# Side-chain swaps in a nanobody against an XRE family regulator

The target was an XRE family transcriptional regulator from Paenibacillus mucilaginosus, possibly just one domain of it: MVGVKKAVIKKEVLLSEMKRKKVLSMKELASNTGISQSTLSLIMNGKRSPGSKVIGSMIAYFECSFERLFFYDTPLTKVNNK

The starting binder was a nanobody (VHH): QVQLVESGGGLVQAGGSLRLSCAASGRTDDIDATGWFRQAPGKEREIVGAIIWILGETYYADSVRGRVTISRDYAQNTVYLQMNSLKPEDTAVYYCAASDLLFLSLLLNEANYDYWGQGTQVTVSS

This is the structural model for those sequences.
Amino acid sequence: MVGVKKAVIKKEVLLSEMKRKKVLSMKELASNTGISQSTLSLIMNGKRSPGSKVIGSMIAYFECSFERLFFYDTPLTKVNNK
Amino acid sequence: QVQLVESGGGLVQAGGSLRLSCAASGRTDDIDATGWFRQAPGKEREIVGAIIWILGETYYADSVRGRVTISRDYAQNTVYLQMNSLKPEDTAVYYCAASDLLFLSLLLNEANYDYWGQGTQVTVSS
Repeated sequence: MVGVKKAVIKKEVLLSEMKRKKVLSMKELASNTGISQSTLSLIMNGKRSPGSKVIGSMIAYFECSFERLFFYDTPLTKVNNK
Repeated sequence: QVQLVESGGGLVQAGGSLRLSCAASGRTDDIDATGWFRQAPGKEREIVGAIIWILGETYYADSVRGRVTISRDYAQNTVYLQMNSLKPEDTAVYYCAASDLLFLSLLLNEANYDYWGQGTQVTVSS
């Protein structure tokens, strides 16, 4: 099994892309992407990382790159190295 | 179905401080924003401030700017209104309200809030 880094959504970018698409609520985002509202809530609260299905749906919906909306969790989030 | 319960209201002397709480229960994943409103006797209800849960972004009305702070506690589904340097004109019934809208410009309008608490009285004496 290959080690998989944990994806994290860029919340500010997500809200910016939602605004561009005139999507005003997480409920509307859930409806438009097919991602359940409870899954979105867990991701936004930091209680679940987005899986490949969520990432694919978001990228497809917003017509953007992975790097636009997501990054991988890094050691810097656990350690103050500077 | 979301229920909102305000607490922390009461009588306080001018210059004092008070912390209001708005505890949410039920389907709380339908809540993306919380607003605080107040209604003084004989006046229309007005916004005090609002917070977007996902970013912690806040708005404050000019009448309270510099004197109030809104914060959130995700673990307890609770939003707080800390009020300092209270004045007699702050006397009102204070309401919390919840919305699924994500943008502060829309949250200035009370019509965009779907869930309301029953209110808590704040009285500021001279």

The site was mostly helical, with a loop running through target residues V23, L24 and S25. The binder's CDR3 lay against this loop and the neighbouring L15, M18, K19 and M26. CDR2 covered target K11, E12, L15 and M44, while CDR1 reached M26 and Q37. Numbering is sequential along each chain and follows no antibody scheme.

All structures and binding effects here were predicted by computer, not measured in a laboratory. Each variant was compared with its parent, the best design up to that point.

## D100Q and L101Q

With D100Q and L101Q in CDR3, the variant scored below the parent and was dropped. Binder D100 had rested on target S25, and L101 on target L24. Both glutamines only grazed the surface. A polar amide is a poor partner for leucine, which may explain the loss, although the swaps were not separated.

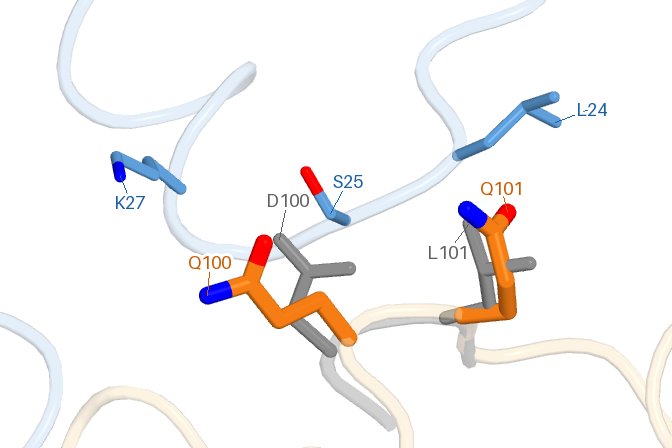
D100Q and L101Q beside target L24, S25 and K27, with old side chains in gray, new ones in orange and target residues in blue. Each close-up shows one of several predicted models, with close polar atoms joined by dashes; only those that persist from model to model count as bonds in the text.

## L55S and L102F

Combining L55S in CDR2 with L102F in CDR3 was predicted to be very harmful. Binder L55 had packed against target K11, E12 and L15. Binder L102 had sat among L15, M18, S25 and M26, its backbone hydrogen-bonded to that of L24. The variant could not be placed reliably on the target. Serine may have covered too little, phenylalanine may have been too bulky, or both.

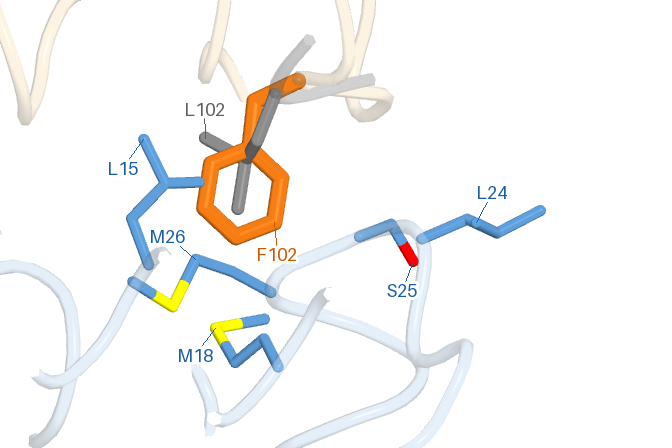
L102F among target L15, M18, L24, S25 and M26.

## D29F and F103Y

The swaps D29F in CDR1 and F103Y in CDR3 were predicted to be harmless, but gave no reason to replace the parent. Binder F29 kept the backbone hydrogen bond to target Q37 and added packing there. Y103 still lay against target K19 and L24, lost the phenylalanine's contact with L15, and hydrogen-bonded to the backbone of K19 and V23. Gains and losses may have cancelled.

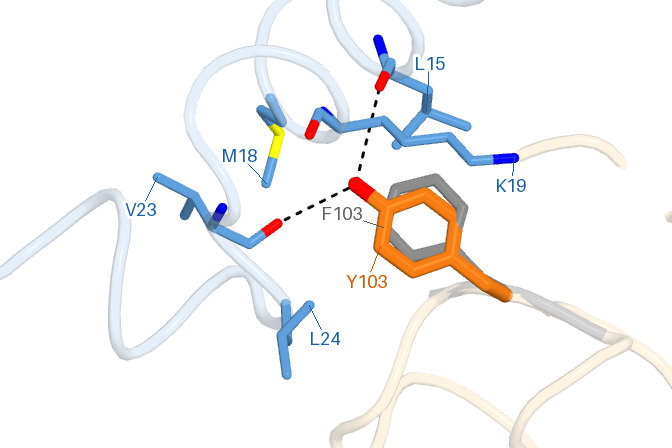
F103Y with target L15, M18, K19, V23 and L24.

## L101Y

L101Y ranked lower than the parent. The tyrosine packed on target L24 as the leucine had, but binder I54 lost its contact with target K11. The larger ring may have shifted how the nanobody sat.

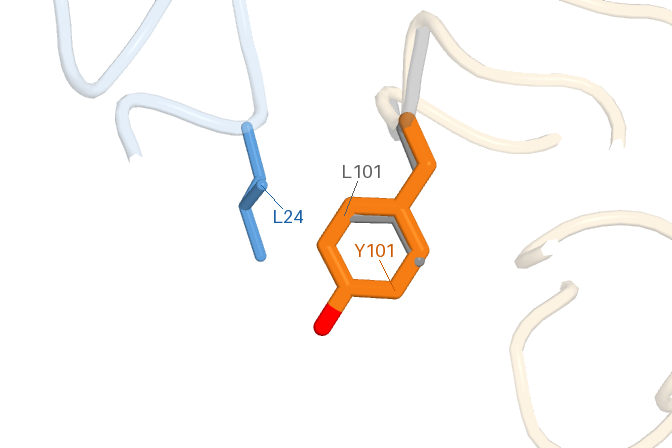
L101Y next to target L24.

## L101N

The L101N swap was predicted to destabilize the complex, and leucine stayed. No dependable binding geometry emerged. Asparagine is close to leucine in size but polar, so the result suggested that target L24 needed a hydrophobic partner here.

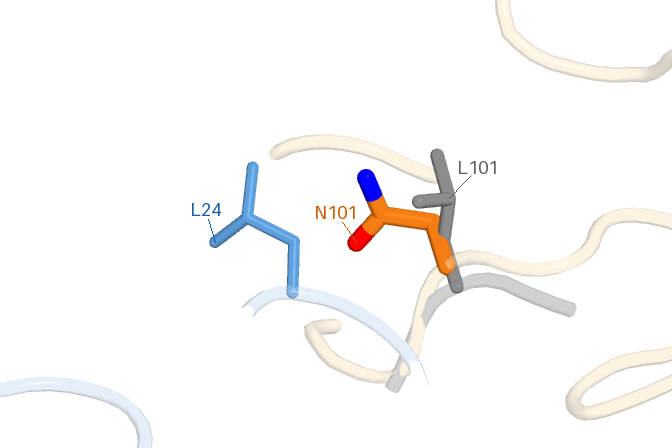
L101N next to target L24.

## L102M

L102M scored far below the parent. The leucine's snug position among target L15, M18, S25 and M26 gave way to an uncertain placement of the binder. Methionine is also hydrophobic, so its longer, unbranched shape was the likelier problem.

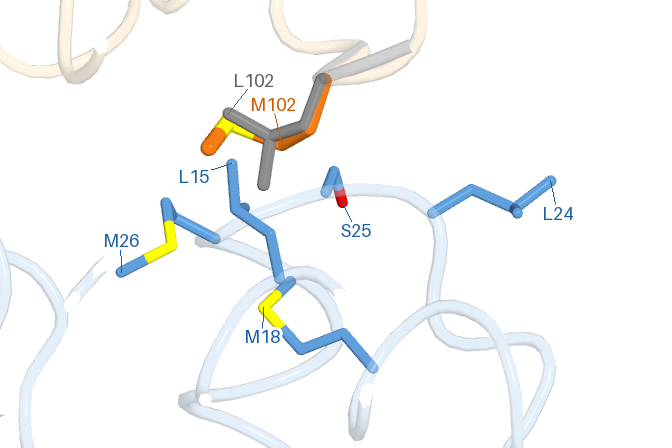
L102M among target L15, M18, L24, S25 and M26.

## D32R and L106A

Together, D32R in CDR1 and L106A in CDR3 were predicted to be harmful, and neither was kept. Binder D32 had packed on target M26 and L106 on L24, but the variant's own contacts could not be trusted. Arginine brought bulk and positive charge toward a lysine-rich target, while alanine removed hydrophobic surface. Either could have been responsible.

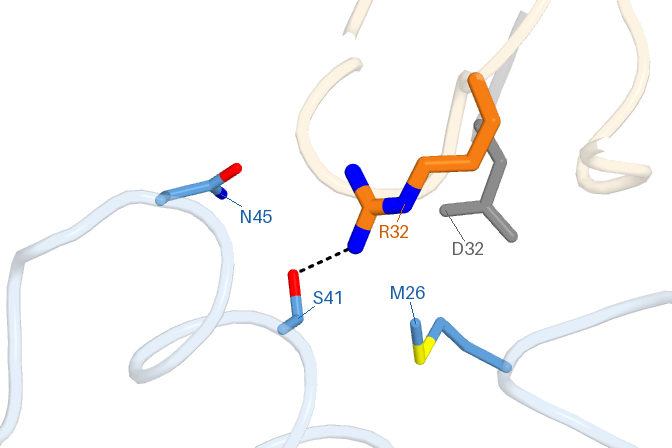
D32R near target M26, S41 and N45.

## L55Y and F103L

The variant carrying L55Y and F103L ranked far lower than the parent. Both original binder residues had touched target L15, with F103 also covering K19 and L24. The prediction did not settle on a convincing arrangement. Tyrosine might have crowded the helix, or leucine might have left some of the ring's footprint bare.

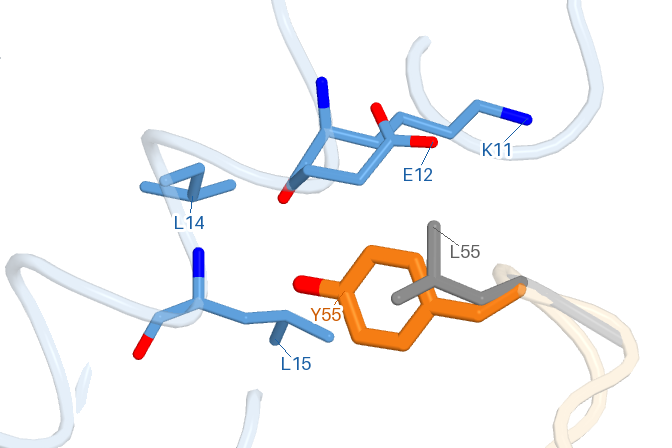
L55Y, laid onto the parent's pose, with target K11, E12, L14 and L15.

## D100E and S105E

D100E and S105E, both in CDR3, were predicted to stabilize the complex, and this variant became the parent. Binder S105 had made no consistent contact, whereas E105 formed a salt bridge with target K19. E100 exchanged the aspartate's packing on S25 for glancing contact with L24, S25 and K27. The salt bridge was the more obvious explanation, but neither swap was tested alone.

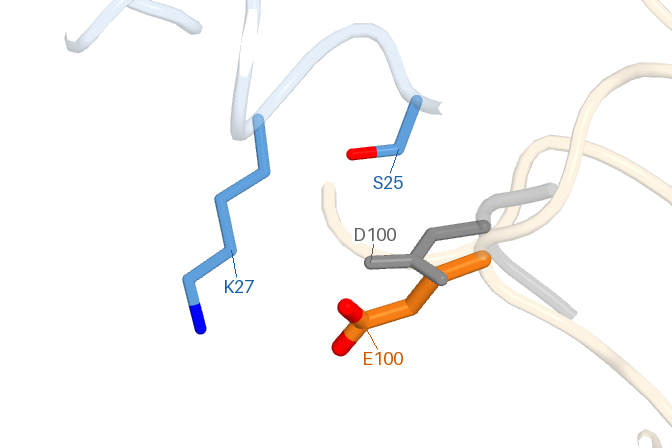
D100E near target S25 and K27.

## D32N

D32N scored level with the parent and was not carried forward. In the parent, binder D32 both packed on target M26 and hydrogen-bonded to its backbone. Asparagine kept only the packing, so neither that bond nor the negative charge seemed essential.

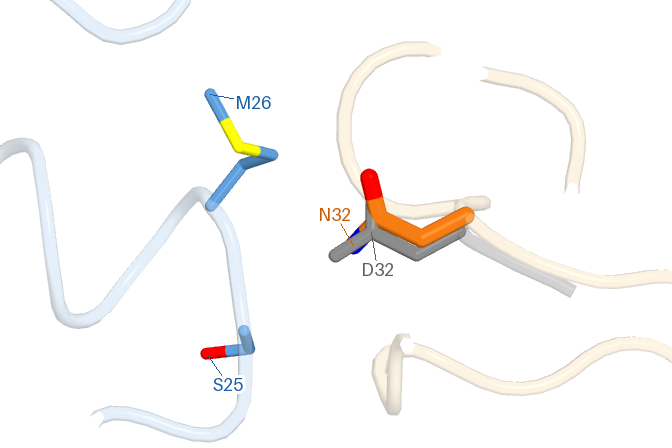
D32N near target S25 and M26.

## E100R

Reversing a charge with E100R was predicted to be harmful, so glutamate remained. Binder E100 had only brushed target L24, S25 and K27. Arginine put a positive charge close to K27, and repulsion was the probable cost.

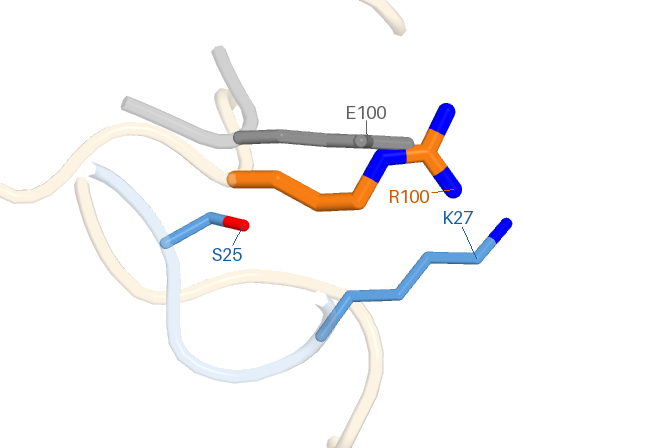
E100R near target S25 and K27.

## L102V

L102V ranked higher and became the new parent. Binder L102 had been packing on target L24, S25 and M26. Valine packed on L15 instead and preserved the backbone hydrogen bond with L24, while binder D32 lost its bond to M26. Given the results with methionine and, less directly, phenylalanine, this spot seemed to suit a compact, branched side chain. Valine also favors the extended conformation typical of backbone pairing.

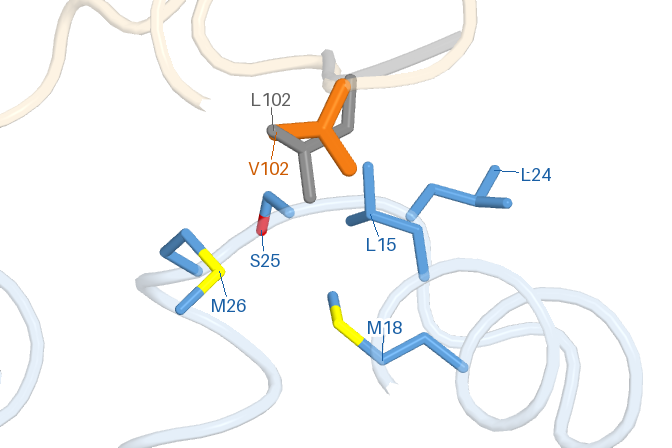
L102V among target L15, M18, L24, S25 and M26.

## L101V and E105L

The pair L101V and E105L was predicted to destabilize the complex severely and was discarded. The shorter V101 hardly reached target L24. L105 had no lasting contact, and the salt bridge to target K19 was gone. Both losses were plausible causes, in unknown proportions.

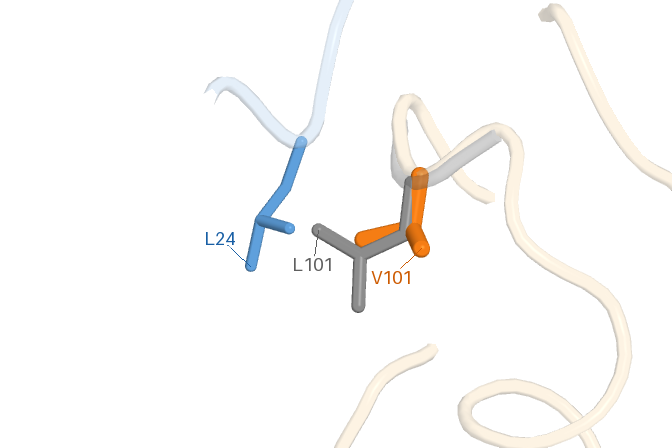
L101V next to target L24.

## I52T

I52T in CDR2 was predicted to be helpful and joined the parent. Neither isoleucine nor threonine touched the target consistently, so the contacts did not explain the gain. An indirect effect on loop shape was possible.

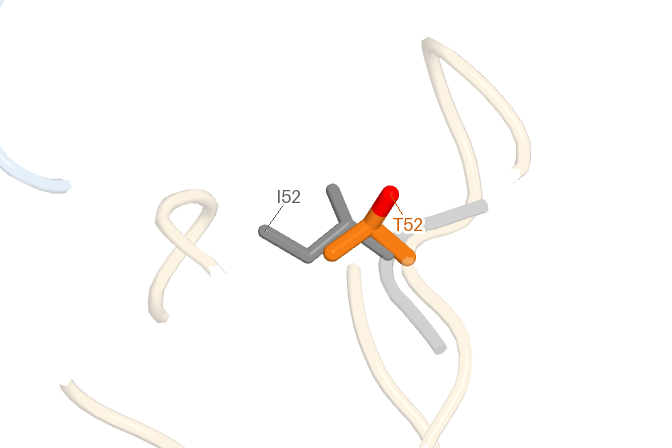
I52T, with no target residue close enough to be drawn.

## I54Q and E100S

With I54Q in CDR2 and E100S in CDR3, the variant ranked alongside the parent, which was retained. Binder I54 had packed on target K11, L15, M26 and M44. Glutamine kept K11 and M44 and hydrogen-bonded to K11, perhaps offsetting the lost hydrophobic contact. S100, like the glutamate, only skimmed the target. Elsewhere, binder D29 lost a hydrogen bond to target S41, and D32 came off M26.

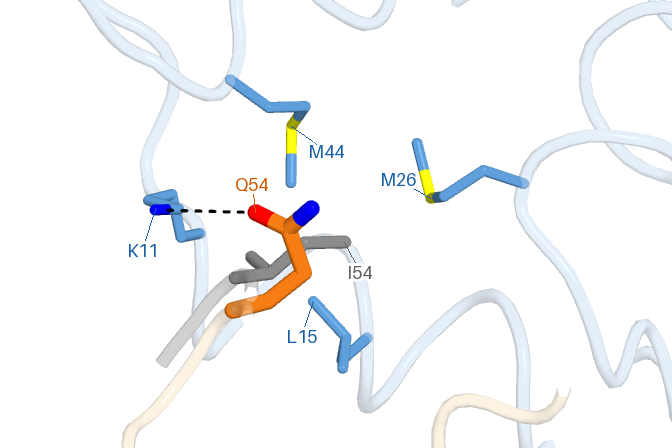
I54Q with target K11, L15, M26 and M44.

## L106F

L106F was predicted to be harmless, with no benefit, and was not adopted. Phenylalanine packed on target L24 just as leucine had. There appeared to be room for the ring but nothing more for it to cover.

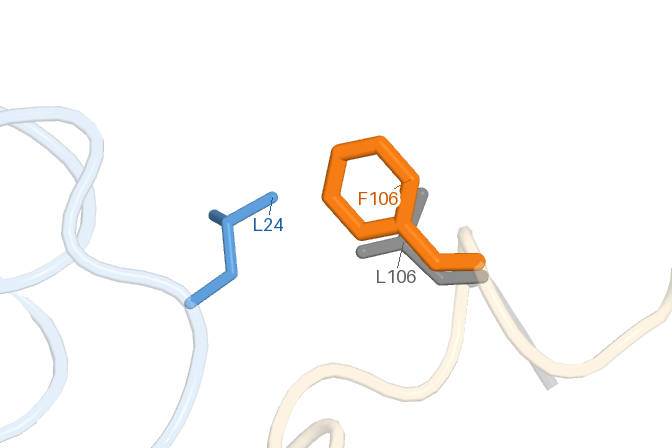
L106F next to target L24.

## L106E

The charged swap L106E scored about the same as the parent, which again stayed. Glutamate made only slight contact with target L24, and binder D30 lost its hydrogen bond to target Q37. Tolerance of both a ring and an acid suggested that position 106 contributed little.

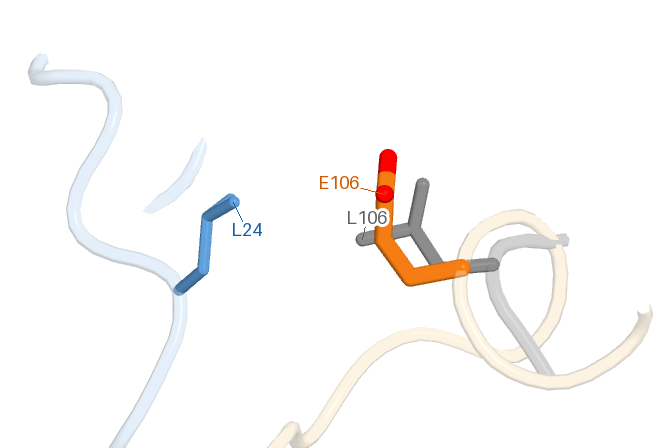
L106E next to target L24.

## D29S and E100H

D29S and E100H together ranked no higher or lower than the parent and were left out. Binder S29 kept the backbone hydrogen bond to target Q37, which needs no particular side chain, but lost the aspartate's bond to S41. H100 packed on target S25, where glutamate had been loose. As with serine, an acid at position 100 appeared dispensable.

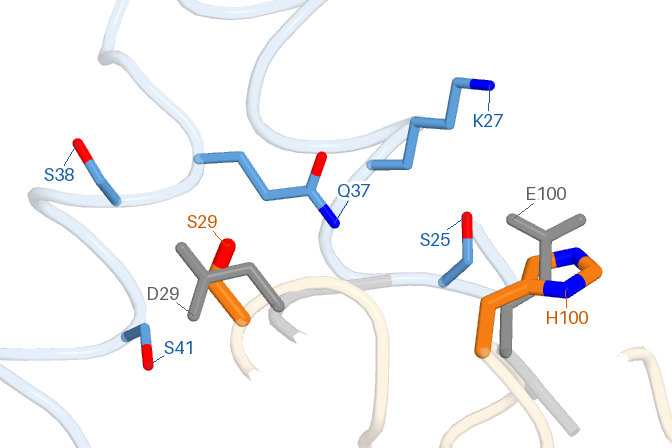
E100H and D29S with target S25, K27, Q37, S38 and S41.

## D32G and A33G

The adjacent CDR1 swaps D32G and A33G scored above the parent and were kept. Binder D32 had packed on target M26, A33 had no regular contact, and neither glycine held a contact of its own. Binder D29, however, gained packing on target S41. Glycine permits backbone angles that other residues resist, so the loop may have settled more comfortably, though the gain could not be assigned to either swap.

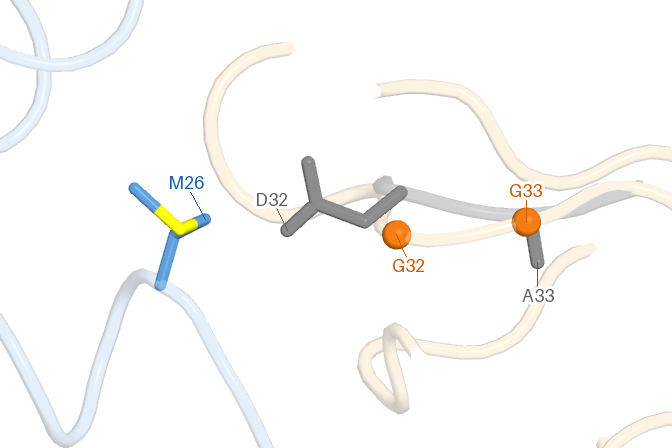
D32G and A33G near target M26.

## The resulting design

The best design carried D32G, A33G, I52T, D100E, L102V and S105E. It ranked far higher than the starting nanobody, and its interface was predicted with confidence.

Its sequence was: QVQLVESGGGLVQAGGSLRLSCAASGRTDDIGGTGWFRQAPGKEREIVGAITWILGETYYADSVRGRVTISRDYAQNTVYLQMNSLKPEDTAVYYCAASELVFLELLLNEANYDYWGQGTQVTVSS

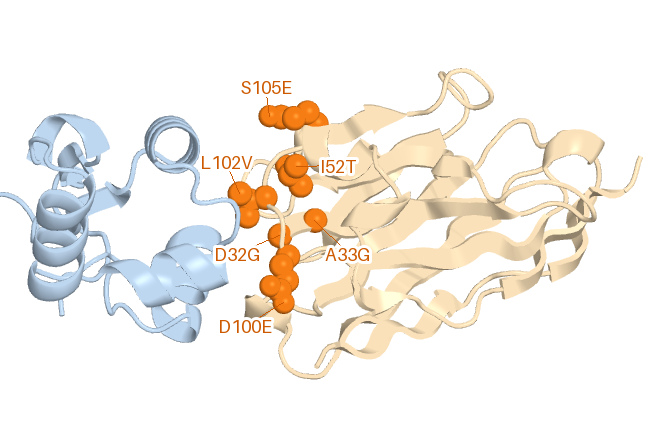
The whole final complex, with the target in pale blue, the binder in pale orange and side chains that differ from the start as orange spheres.

## What the predictions favored

The predictions favored a hydrophobic CDR3 core against target L15, M18, K19 and L24. Binder position 102 did best as a compact valine, with its backbone bonded to target L24. Position 101 preferred leucine to every replacement tried. Position 103 suited an aromatic ring, and a glutamate at 105, paired with target K19, belonged to the best design.

In CDR2, binder I54 and L55 covered the surface around target K11 and L15. Both variants that replaced L55 scored far lower, although each carried a second swap. CDR1 held target Q37 through D29 and D30, and S41 through D29. Glycines at 32 and 33 and threonine at 52 were favored without direct contact, while positions 29, 54, 100 and 106 allowed some variety.

The predictions argued against a long or bulky side chain at 102, a polar or oversized one at 101, and arginine at 100, beside target K27.